# Minibinder against a GIY-YIG domain protein: design notes

The target is a GIY-YIG domain-containing protein from the candidate division Zixibacteria, and the chain used here may be one domain of a longer protein. GIY-YIG domains are best known from DNA-cutting enzymes.

Target sequence: MPIHYPKHDFIDFYISTVPDKAGVYALWDETEIIFYGWTRDSIRGELYNHKHGRHGSCTRAAVYFNYQPTLFPDYKYRELIREFESEHNRPPRCHES

The binder is an 84-residue minibinder.

Starting design: DDELEGVELSPELEAYIRENADELREELPSEAELDGDDEDIEALYDEMRRRFASNEAIQRKADALGGPKEAVRFGRRVIDRVLA

Predicted starting complex, target first:
């Protein structure tokens, strides 16, 4: 099942509203999801890391994000990746080299 | 009932389960979903172990079962008993 929370512009203002909790998140370009991530620590922290280029230039270029706090983020992440791959026959763009 | 016979649940684990009851019930896979990819179920079991780390007896019992699917089923029964 996809992340149902609304998309937001990938800017510091909206990232600051994200809870400091475990969960999953998606980064988007103008048309599609380019990266799924997960964390046991902080969704907000990981979003800031991507915004500041700490995970490379591909995800720094995202324009939107959404997220979902979850108790089992690794398990949920695997579900999201499987769904994306089933639909597109490839991983999200920023998961490839 | 034999699975939980003689197993003492820590107050921390009971509190955690009660605080997260709705999420646990929604996020844990159904019996049919446990037939999914073995690597996915292993990841779930690892995450459940992290959440239940404070109860060594529960972890020992779960680890002695026949694999990750059985351990996840055991975890669901612990949750159900606390929430009953």
């Amino acid at each position: 099942m996809p992340i149902h929370y609304p998309k937001h512009d990938f800017i510091d203002f909206y990232i600051s509203t994200v809870p400091d909790k475990a969960g999953v998140y998606a980064l988007w370009d103008e048309t599609e999801i380019i990266f799924y991530g997960w964390t046991r620590d902080s969704i907000r922290g990981e979003l800031y890391n991507h915004k500041h280029g700490r995970h490379g230039s591909c995800t720094r270029a995202a324009v939107y994000f959404n997220y979902q706090p979850t108790l089992f983020p690794d398990y949920k992440y695997r579900e999201l990746i499987r769904e994306f791959e089933s639909e597109h026959n490839r991983p999200p763009r920023c998961h490839e080299s | 009932d034999d699975e939980l016979e003689g197993v003492e649940l820590s107050p921390e684990l009971e509190a955690y389960i009660r605080e997260n009851a709705d999420e646990l019930r929604e996020e844990l896979p159904s019996e049919a979903e446990l037939d999914g990819d073995d690597e996915d179920i292993e990841a779930l079991y690892d995450e459940m172990r992290r959440r239940f780390a404070s109860n060594e007896a529960i972890q020992r019992k779960a680890d002695a079962l026949g694999g990750p699917k059985e351990a996840v089923r055991f975890g669901r029964r612990v949750i159900d008993r606390v929430l009953a």

Everything below, structures and binding effects alike, comes from computation; nothing here has been measured.

The starting design sits on a short stretch of the target that runs from a strand (Q68, P69) through a loop (T70, L71, F72) into a helix (P73, D74, Y75, R78, R82), with R40 on a neighboring loop. Two binder helices do most of the work. From helix 1, N20, E23, L24 and E27 rest on the target's L71, and L24 and E27 also reach F72. From helix 3, L44, E47 and M48 cover F72, while R51 holds the backbone of L71 through a side-chain hydrogen bond. E27 makes the same kind of bond to L71, and E47 bonds to the backbone of D74 and Y75. At the edge, the binder's D40 pairs its negative charge with the target's R78 and R82, A43 touches R78, and R50 lies against R40, positive beside positive.

Each round changes the current baseline, and a variant becomes the new baseline only if it is predicted to bind better.

Round 1 makes E47→R + R51→F, both on helix 3. The pair is predicted to be strongly damaging, and the starting design remains the baseline. In the baseline, E47 touches F72, P73 and D74 and hydrogen-bonds to the backbone of D74 and Y75, while R51 bonds to the backbone of L71 and rests on that residue. The model cannot place the variant reliably, so the new contacts are unknown. One likely factor is that arginine cannot accept the hydrogen bonds that glutamate accepts from the target's backbone. The round does not separate the two mutations.

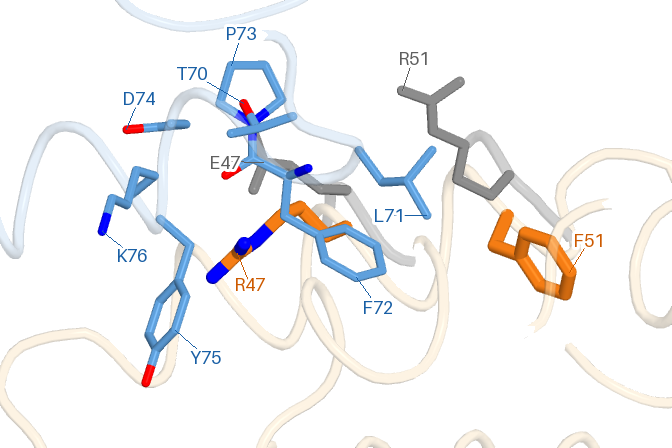
Close-up of E47→R + R51→F laid onto the earlier design's pose, near the target's L71, F72, D74 and Y75; old side chains are gray, new ones orange and target residues blue. Each close-up shows one of several predicted models, with close polar atoms joined by dashes; a bond that most other predictions lack is treated as absent in the text.

Round 2 makes N20→F + E27→L, both on helix 1. Predicted affinity is far lower, and the baseline is unchanged. N20 rests on the target's L71; E27 covers T70, L71 and F72 and hydrogen-bonds to the backbone of L71. The prediction settles on no dependable arrangement for the variant. Both new side chains are greasy, which might seem to suit L71 and F72, but leucine cannot make the hydrogen bond that E27 makes. That loss may contribute, though N20→F changes at the same time.

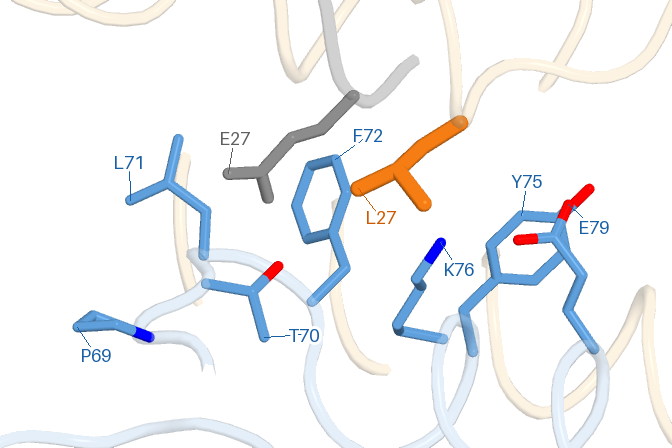
Close-up of E27→L beside the target's T70, L71 and F72.

Round 3 makes L34→V + A43→I + G66→D. The set is predicted to be harmful, by a plain margin rather than a large one, and it is not carried forward. Only A43 touches the target beforehand, resting on R78; L34 and G66 have no steady contact with it. The variant's binding position is too uncertain to read. Isoleucine is much bulkier than alanine and may fit poorly at position 43, but the contacts do not show which of the three mutations matters.

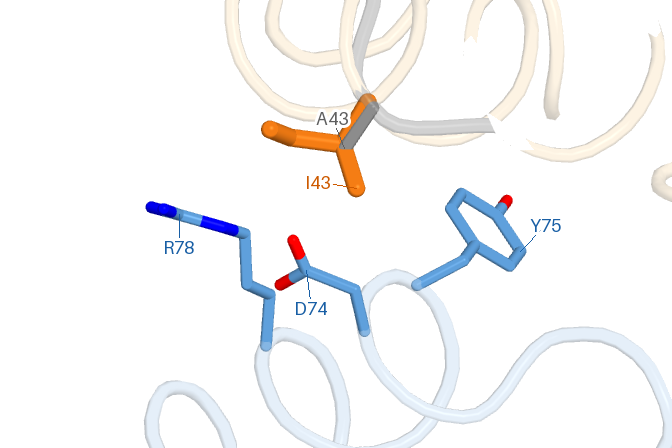
Close-up of A43→I beside the target's D74, Y75 and R78.

Round 4 makes D40→N + A43→V + R50→Y. Together they are predicted to be advantageous, by a plain margin, and the variant becomes the new baseline. N40 still touches the target's Y75 and R78 but gives up the salt bridges D40 made with R78 and R82. V43 now reaches D74 and Y75 as well as R78, and Y50 rests on R40 without the clash of like charges. Elsewhere, the binder's D38 gains a hydrogen bond to Y75, E47 reaches R40, and R51 reaches F72. The larger side chain at 43 probably helps by covering more of the target, but the three mutations arrive together and share the credit.

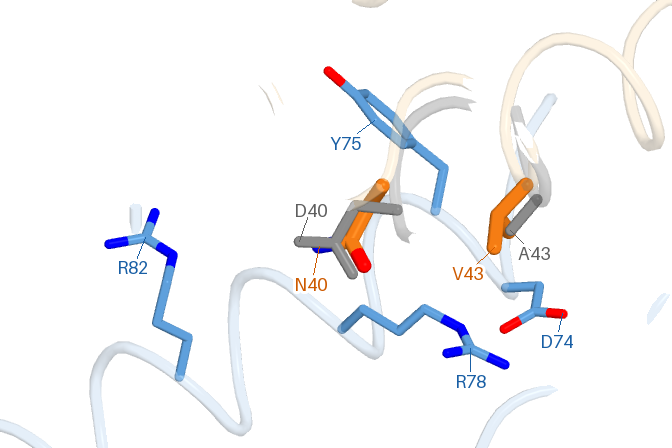
Close-up of D40→N + A43→V beside the target's D74, Y75, R78 and R82.

Round 5 makes N20→P + E47→T. Predicted affinity falls steeply, and the baseline from round 4 stays. In that baseline E47 also forms a salt bridge with the target's R40, besides its hydrogen bonds to the backbone of D74 and Y75, and N20 rests on L71. No trustworthy pose emerges for the variant. Proline tends to disrupt a helix, and threonine has no charge to offer R40, so either mutation could be responsible.

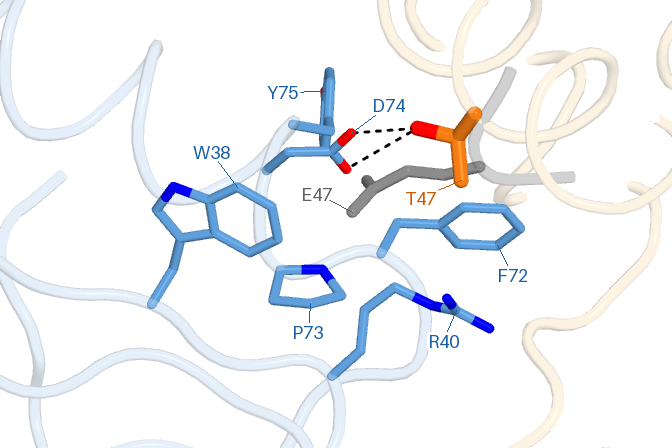
Close-up of E47→T beside the target's R40, F72, P73, D74 and Y75.

Round 6 makes V43→D + M48→Y. This pair is predicted to be severely damaging and is dropped. V43 touches the target's D74, Y75 and R78, and M48 lies on F72. Where the new side chains would sit is unclear. Aspartate at 43 would bring a negative charge near D74, which is also negative, a plausible source of trouble, though the effect of M48→Y cannot be told apart from it.

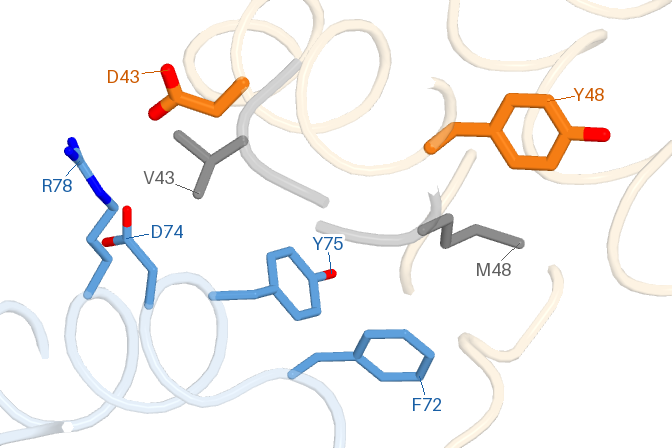
Close-up of V43→D + M48→Y laid onto the earlier design's pose, near the target's F72, D74, Y75 and R78.

Round 7 makes D38→Y + E47→K. The prediction is much lower affinity, so the baseline holds. D38 hydrogen-bonds to the target's Y75 and touches it; E47 carries the salt bridge to R40 and the backbone bonds at D74 and Y75. The variant has no clear docked position. Lysine reverses the charge at 47 and would repel R40 where glutamate attracts it, which fits the result without excluding a cost from D38→Y.

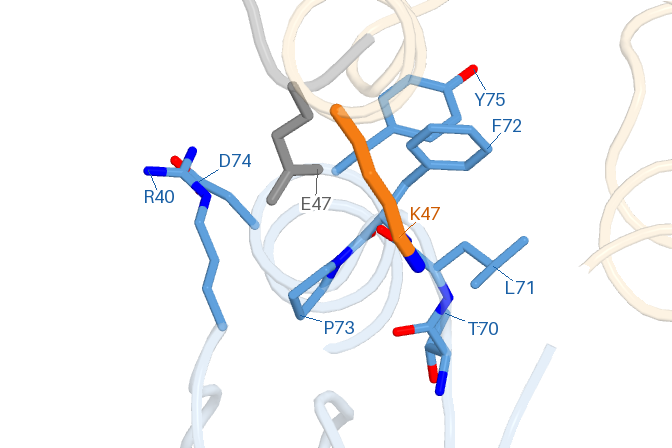
Close-up of E47→K laid onto the earlier design's pose, near the target's R40, F72, D74 and Y75.

Round 8 makes V43→E + R51→L. The change is predicted to be harmful, plainly but not drastically, and is not kept. Here the new contacts can be read. E43 gains a salt bridge with the target's R78 and keeps D74, but loses Y75. L51 has no steady contact, whereas R51 held the backbone of L71 and touched F72. E23 and E27 also come away from L71. In return, Y16 reaches L71, P29 reaches Y75, and E39 pairs with R82. The new charge pairs apparently do not make up for the weakened hold on L71.

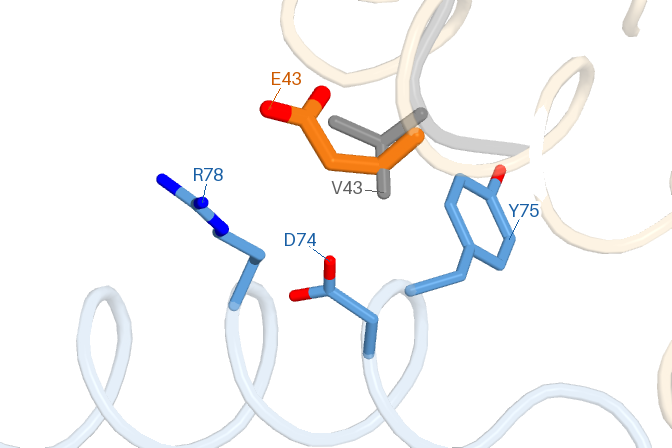
Close-up of V43→E beside the target's D74, Y75 and R78.

Round 9 makes E27→Y + L44→V + E47→D. The trio is predicted to be highly damaging, and the baseline does not change. All three positions touch the target's F72: E27 also bonds to the backbone of L71, L44 also rests on Y75, and E47 anchors the backbone of D74 and Y75. The model offers no reliable view of the replacements. Aspartate keeps the charge of glutamate but is shorter, so it may not reach the same partners; the other two mutations may cost affinity as well.

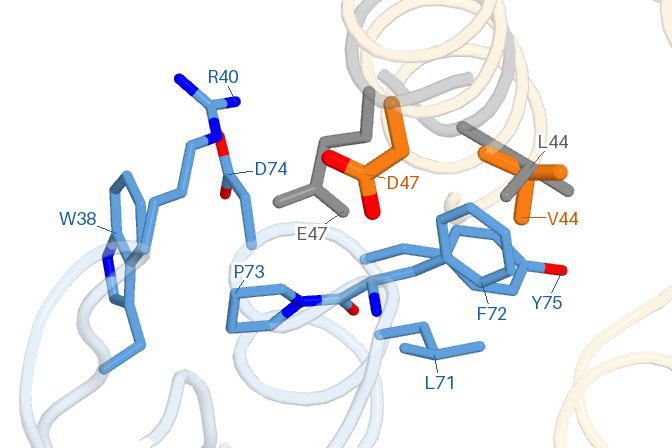
Close-up of L44→V + E47→D laid onto the earlier design's pose, near the target's R40, F72, D74 and Y75.

Round 10 makes S30→E + N40→D + P68→K. Predicted affinity is far lower, and the variant is set aside. N40 touches the target's Y75 and R78; S30 and P68 have no steady contact with the target. The new pose is not dependable. Aspartate at 40 restores the starting residue, whose charge should suit the arginines nearby, so the contacts do not explain the size of this loss.

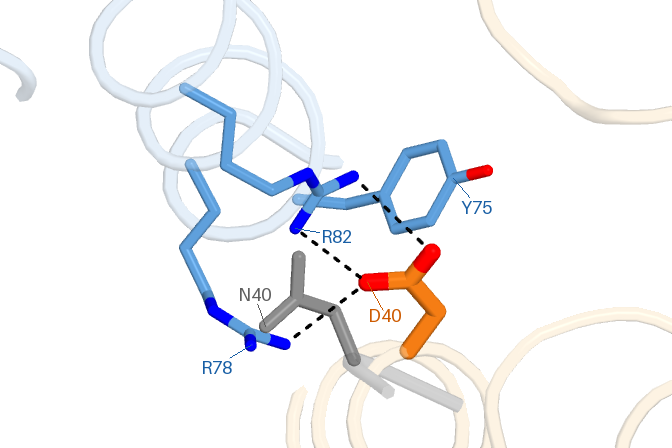
Close-up of N40→D beside the target's Y75, R78 and R82.

Round 11 makes L44→A + E47→D. It is predicted to be strongly harmful, leaving the baseline in place. L44 covers the target's F72 and Y75, and E47 holds R40 and the backbone of D74 and Y75. The variant's contacts cannot be assigned. Alanine is smaller than leucine and would leave less greasy surface against the two aromatic rings, a likely cost that adds to whatever the shorter acid at 47 does.

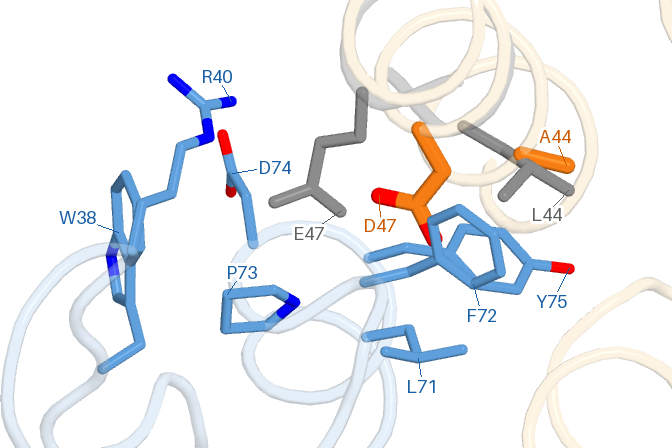
Close-up of L44→A + E47→D laid onto the earlier design's pose, near the target's R40, F72, D74 and Y75.

Round 12 makes E47→A + A57→E + V72→I. The prediction is again a large loss, and the mutations are discarded. Of the three positions, only 47 touches the target beforehand; A57 and V72 have no steady contact. No firm pose is available for the variant. Alanine removes the charge and the hydrogen-bonding group of E47 together, which makes it the likelier cause, although the other two are not tested apart from it.

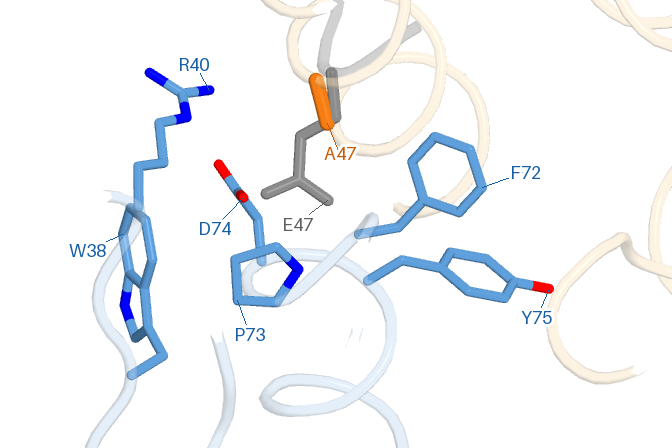
Close-up of E47→A beside the target's R40, F72, P73, D74 and Y75.

Round 13 makes D38→N + L44→V + Y50→H. This combination is predicted to be very damaging, and the baseline stands. D38 bonds to the target's Y75, L44 lies on F72 and Y75, and Y50 rests on R40. The model leaves the new interface unresolved. E47 is untouched this time, so the loss needs another source; valine's smaller side chain against F72 and Y75 is one candidate among the three.

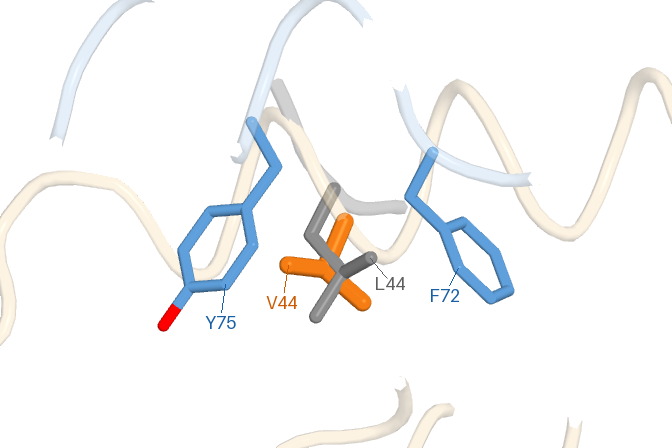
Close-up of L44→V beside the target's F72 and Y75.

Round 14 makes N20→V + N40→D. Predicted affinity drops by a large margin, and neither mutation is retained. N20 sits on the target's L71, and N40 touches Y75 and R78. The variant cannot be positioned with confidence. Valine is greasy and might be expected to suit L71, so the contacts alone do not account for the result.

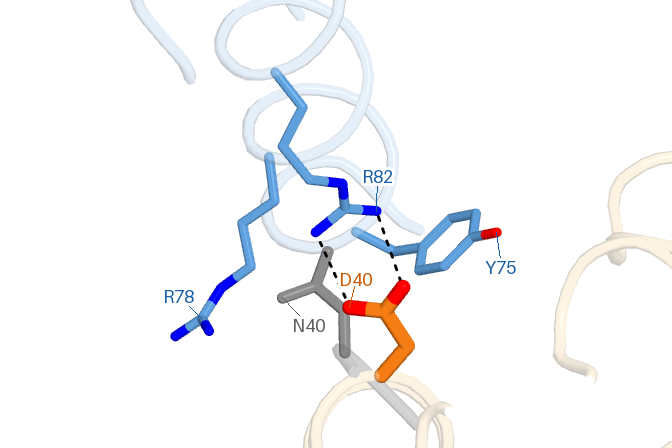
Close-up of N40→D beside the target's Y75, R78 and R82.

Round 15 makes L44→I + E47→P. The pair is predicted to be severely harmful, and the baseline is kept. L44 covers the target's F72 and Y75; E47 supplies the salt bridge to R40 and the bonds to the backbone of D74 and Y75. The new contacts are not resolved. Proline in the middle of helix 3 probably disturbs the helix as well as removing the acid, which leaves little to learn about isoleucine.

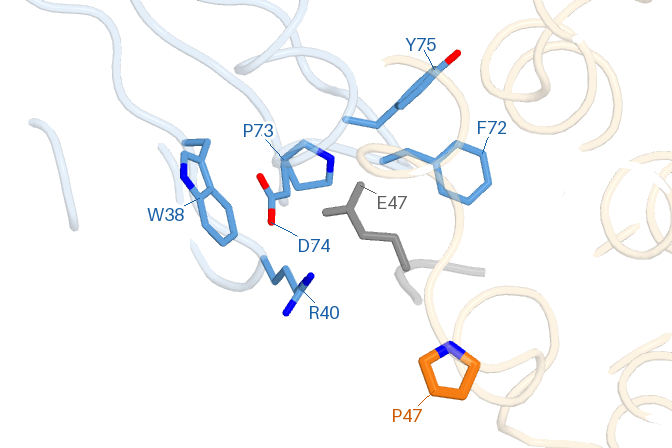
Close-up of E47→P laid onto the earlier design's pose, near the target's R40, F72, D74 and Y75.

Round 16 makes D38→N + L44→F. It is predicted to be markedly damaging and goes no further. D38 hydrogen-bonds to the target's Y75, and L44 touches both F72 and Y75. The prediction gives no stable picture of the variant. Phenylalanine is larger than leucine and may not fit the same space, but D38→N also removes a negative charge, and the two effects stay tangled.

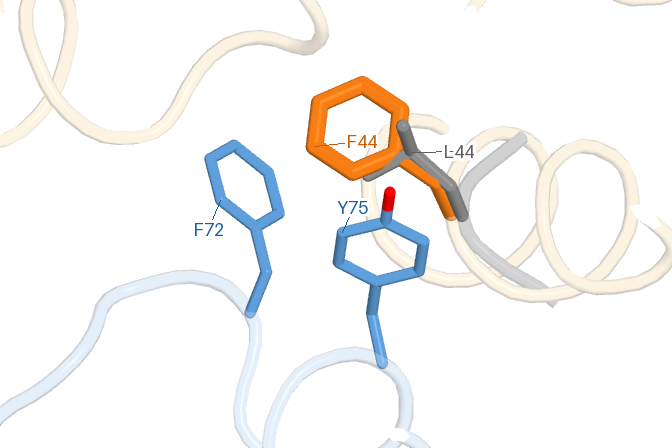
Close-up of L44→F beside the target's F72 and Y75.

Round 17 makes Y50→R + R51→F. The pair is predicted to be highly advantageous, and it becomes the new baseline. R50, the starting residue at that position, still lies against the target's R40, now with like charges close together. F51 rests on F72 and gives up R51's contact with L71, including the hydrogen bond to its backbone. Y16 gains L71, while E47 no longer touches R40. An aromatic side chain against the aromatic F72 is a reasonable source of the gain, but the two mutations are not separated.

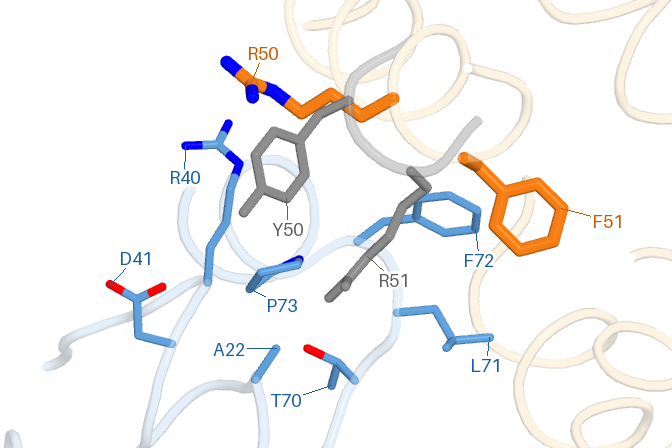
Close-up of Y50→R + R51→F beside the target's R40, L71 and F72.

Round 18 makes N40→D + A57→E + A64→E. The set is predicted to be tolerated, with affinity about the same, so the baseline stays as it is. D40 keeps its contact with the target's Y75 and R78 and adds a salt bridge with R82, and E39 now touches R82 too. E57 and E64, like the alanines before them, have no steady contact with the target. The added charge pair probably brings little net benefit at this edge of the interface.

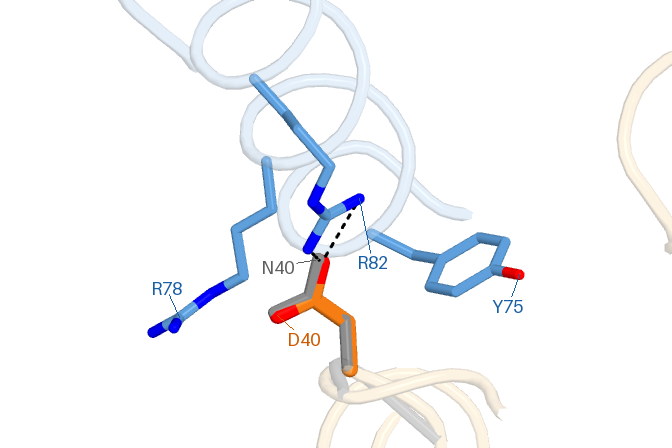
Close-up of N40→D beside the target's Y75, R78 and R82.

The best design is therefore the one from round 17. It differs from the start by D40→N, A43→V and R51→F, with position 50 back to arginine, and its predicted affinity is far higher than the starting design's.

Final design: DDELEGVELSPELEAYIRENADELREELPSEAELDGDDENIEVLYDEMRRFFASNEAIQRKADALGGPKEAVRFGRRVIDRVLA

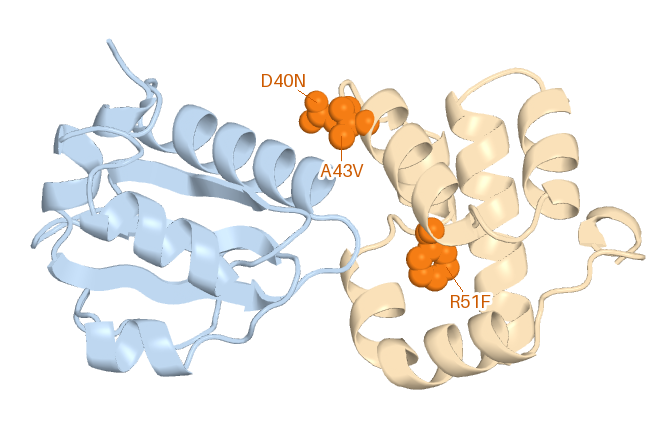
The whole final complex, with the target in pale blue, the binder in pale orange and the side chains that differ from the start as orange spheres.

## What this target wants from a binder

The predictions favor a binder that closes over the target's L71 and F72 and also holds the start of the helix that follows, at D74 and Y75. Position 47 should be glutamate: its side chain bonds to the backbone of D74 and Y75, and arginine, lysine, threonine, alanine, proline and even aspartate all appear in large predicted losses. Each of those came with other mutations, but the pattern is consistent.

Position 44 favors leucine against F72 and Y75, since valine, alanine, isoleucine and phenylalanine all occur in large losses, always alongside a change at 38 or 47. At 27, glutamate both covers L71 and F72 and bonds to the backbone there; leucine and tyrosine both fall in losing combinations. Asparagine at 20 and aspartate at 38 are also best left alone on this evidence, though neither was tested by itself.

Position 43 suits a medium-sized greasy side chain. Valine is part of an improvement, while isoleucine, aspartate and glutamate appear in losses. Position 51 favors phenylalanine on F72, provided E47 is in place; the same residue paired with E47→R fared badly, and leucine at 51 lost its contact. Position 40 accepts asparagine or aspartate, so salt bridges to R78 and R82 look optional. Position 50 is flexible too, as arginine and tyrosine both occur in improved designs despite the nearby R40.

The main things to avoid are trading the acids at 27 and 47 for greasy or positive residues, resizing L44, and counting on extra charge pairs at the edge to make up for lost contact with L71 and F72.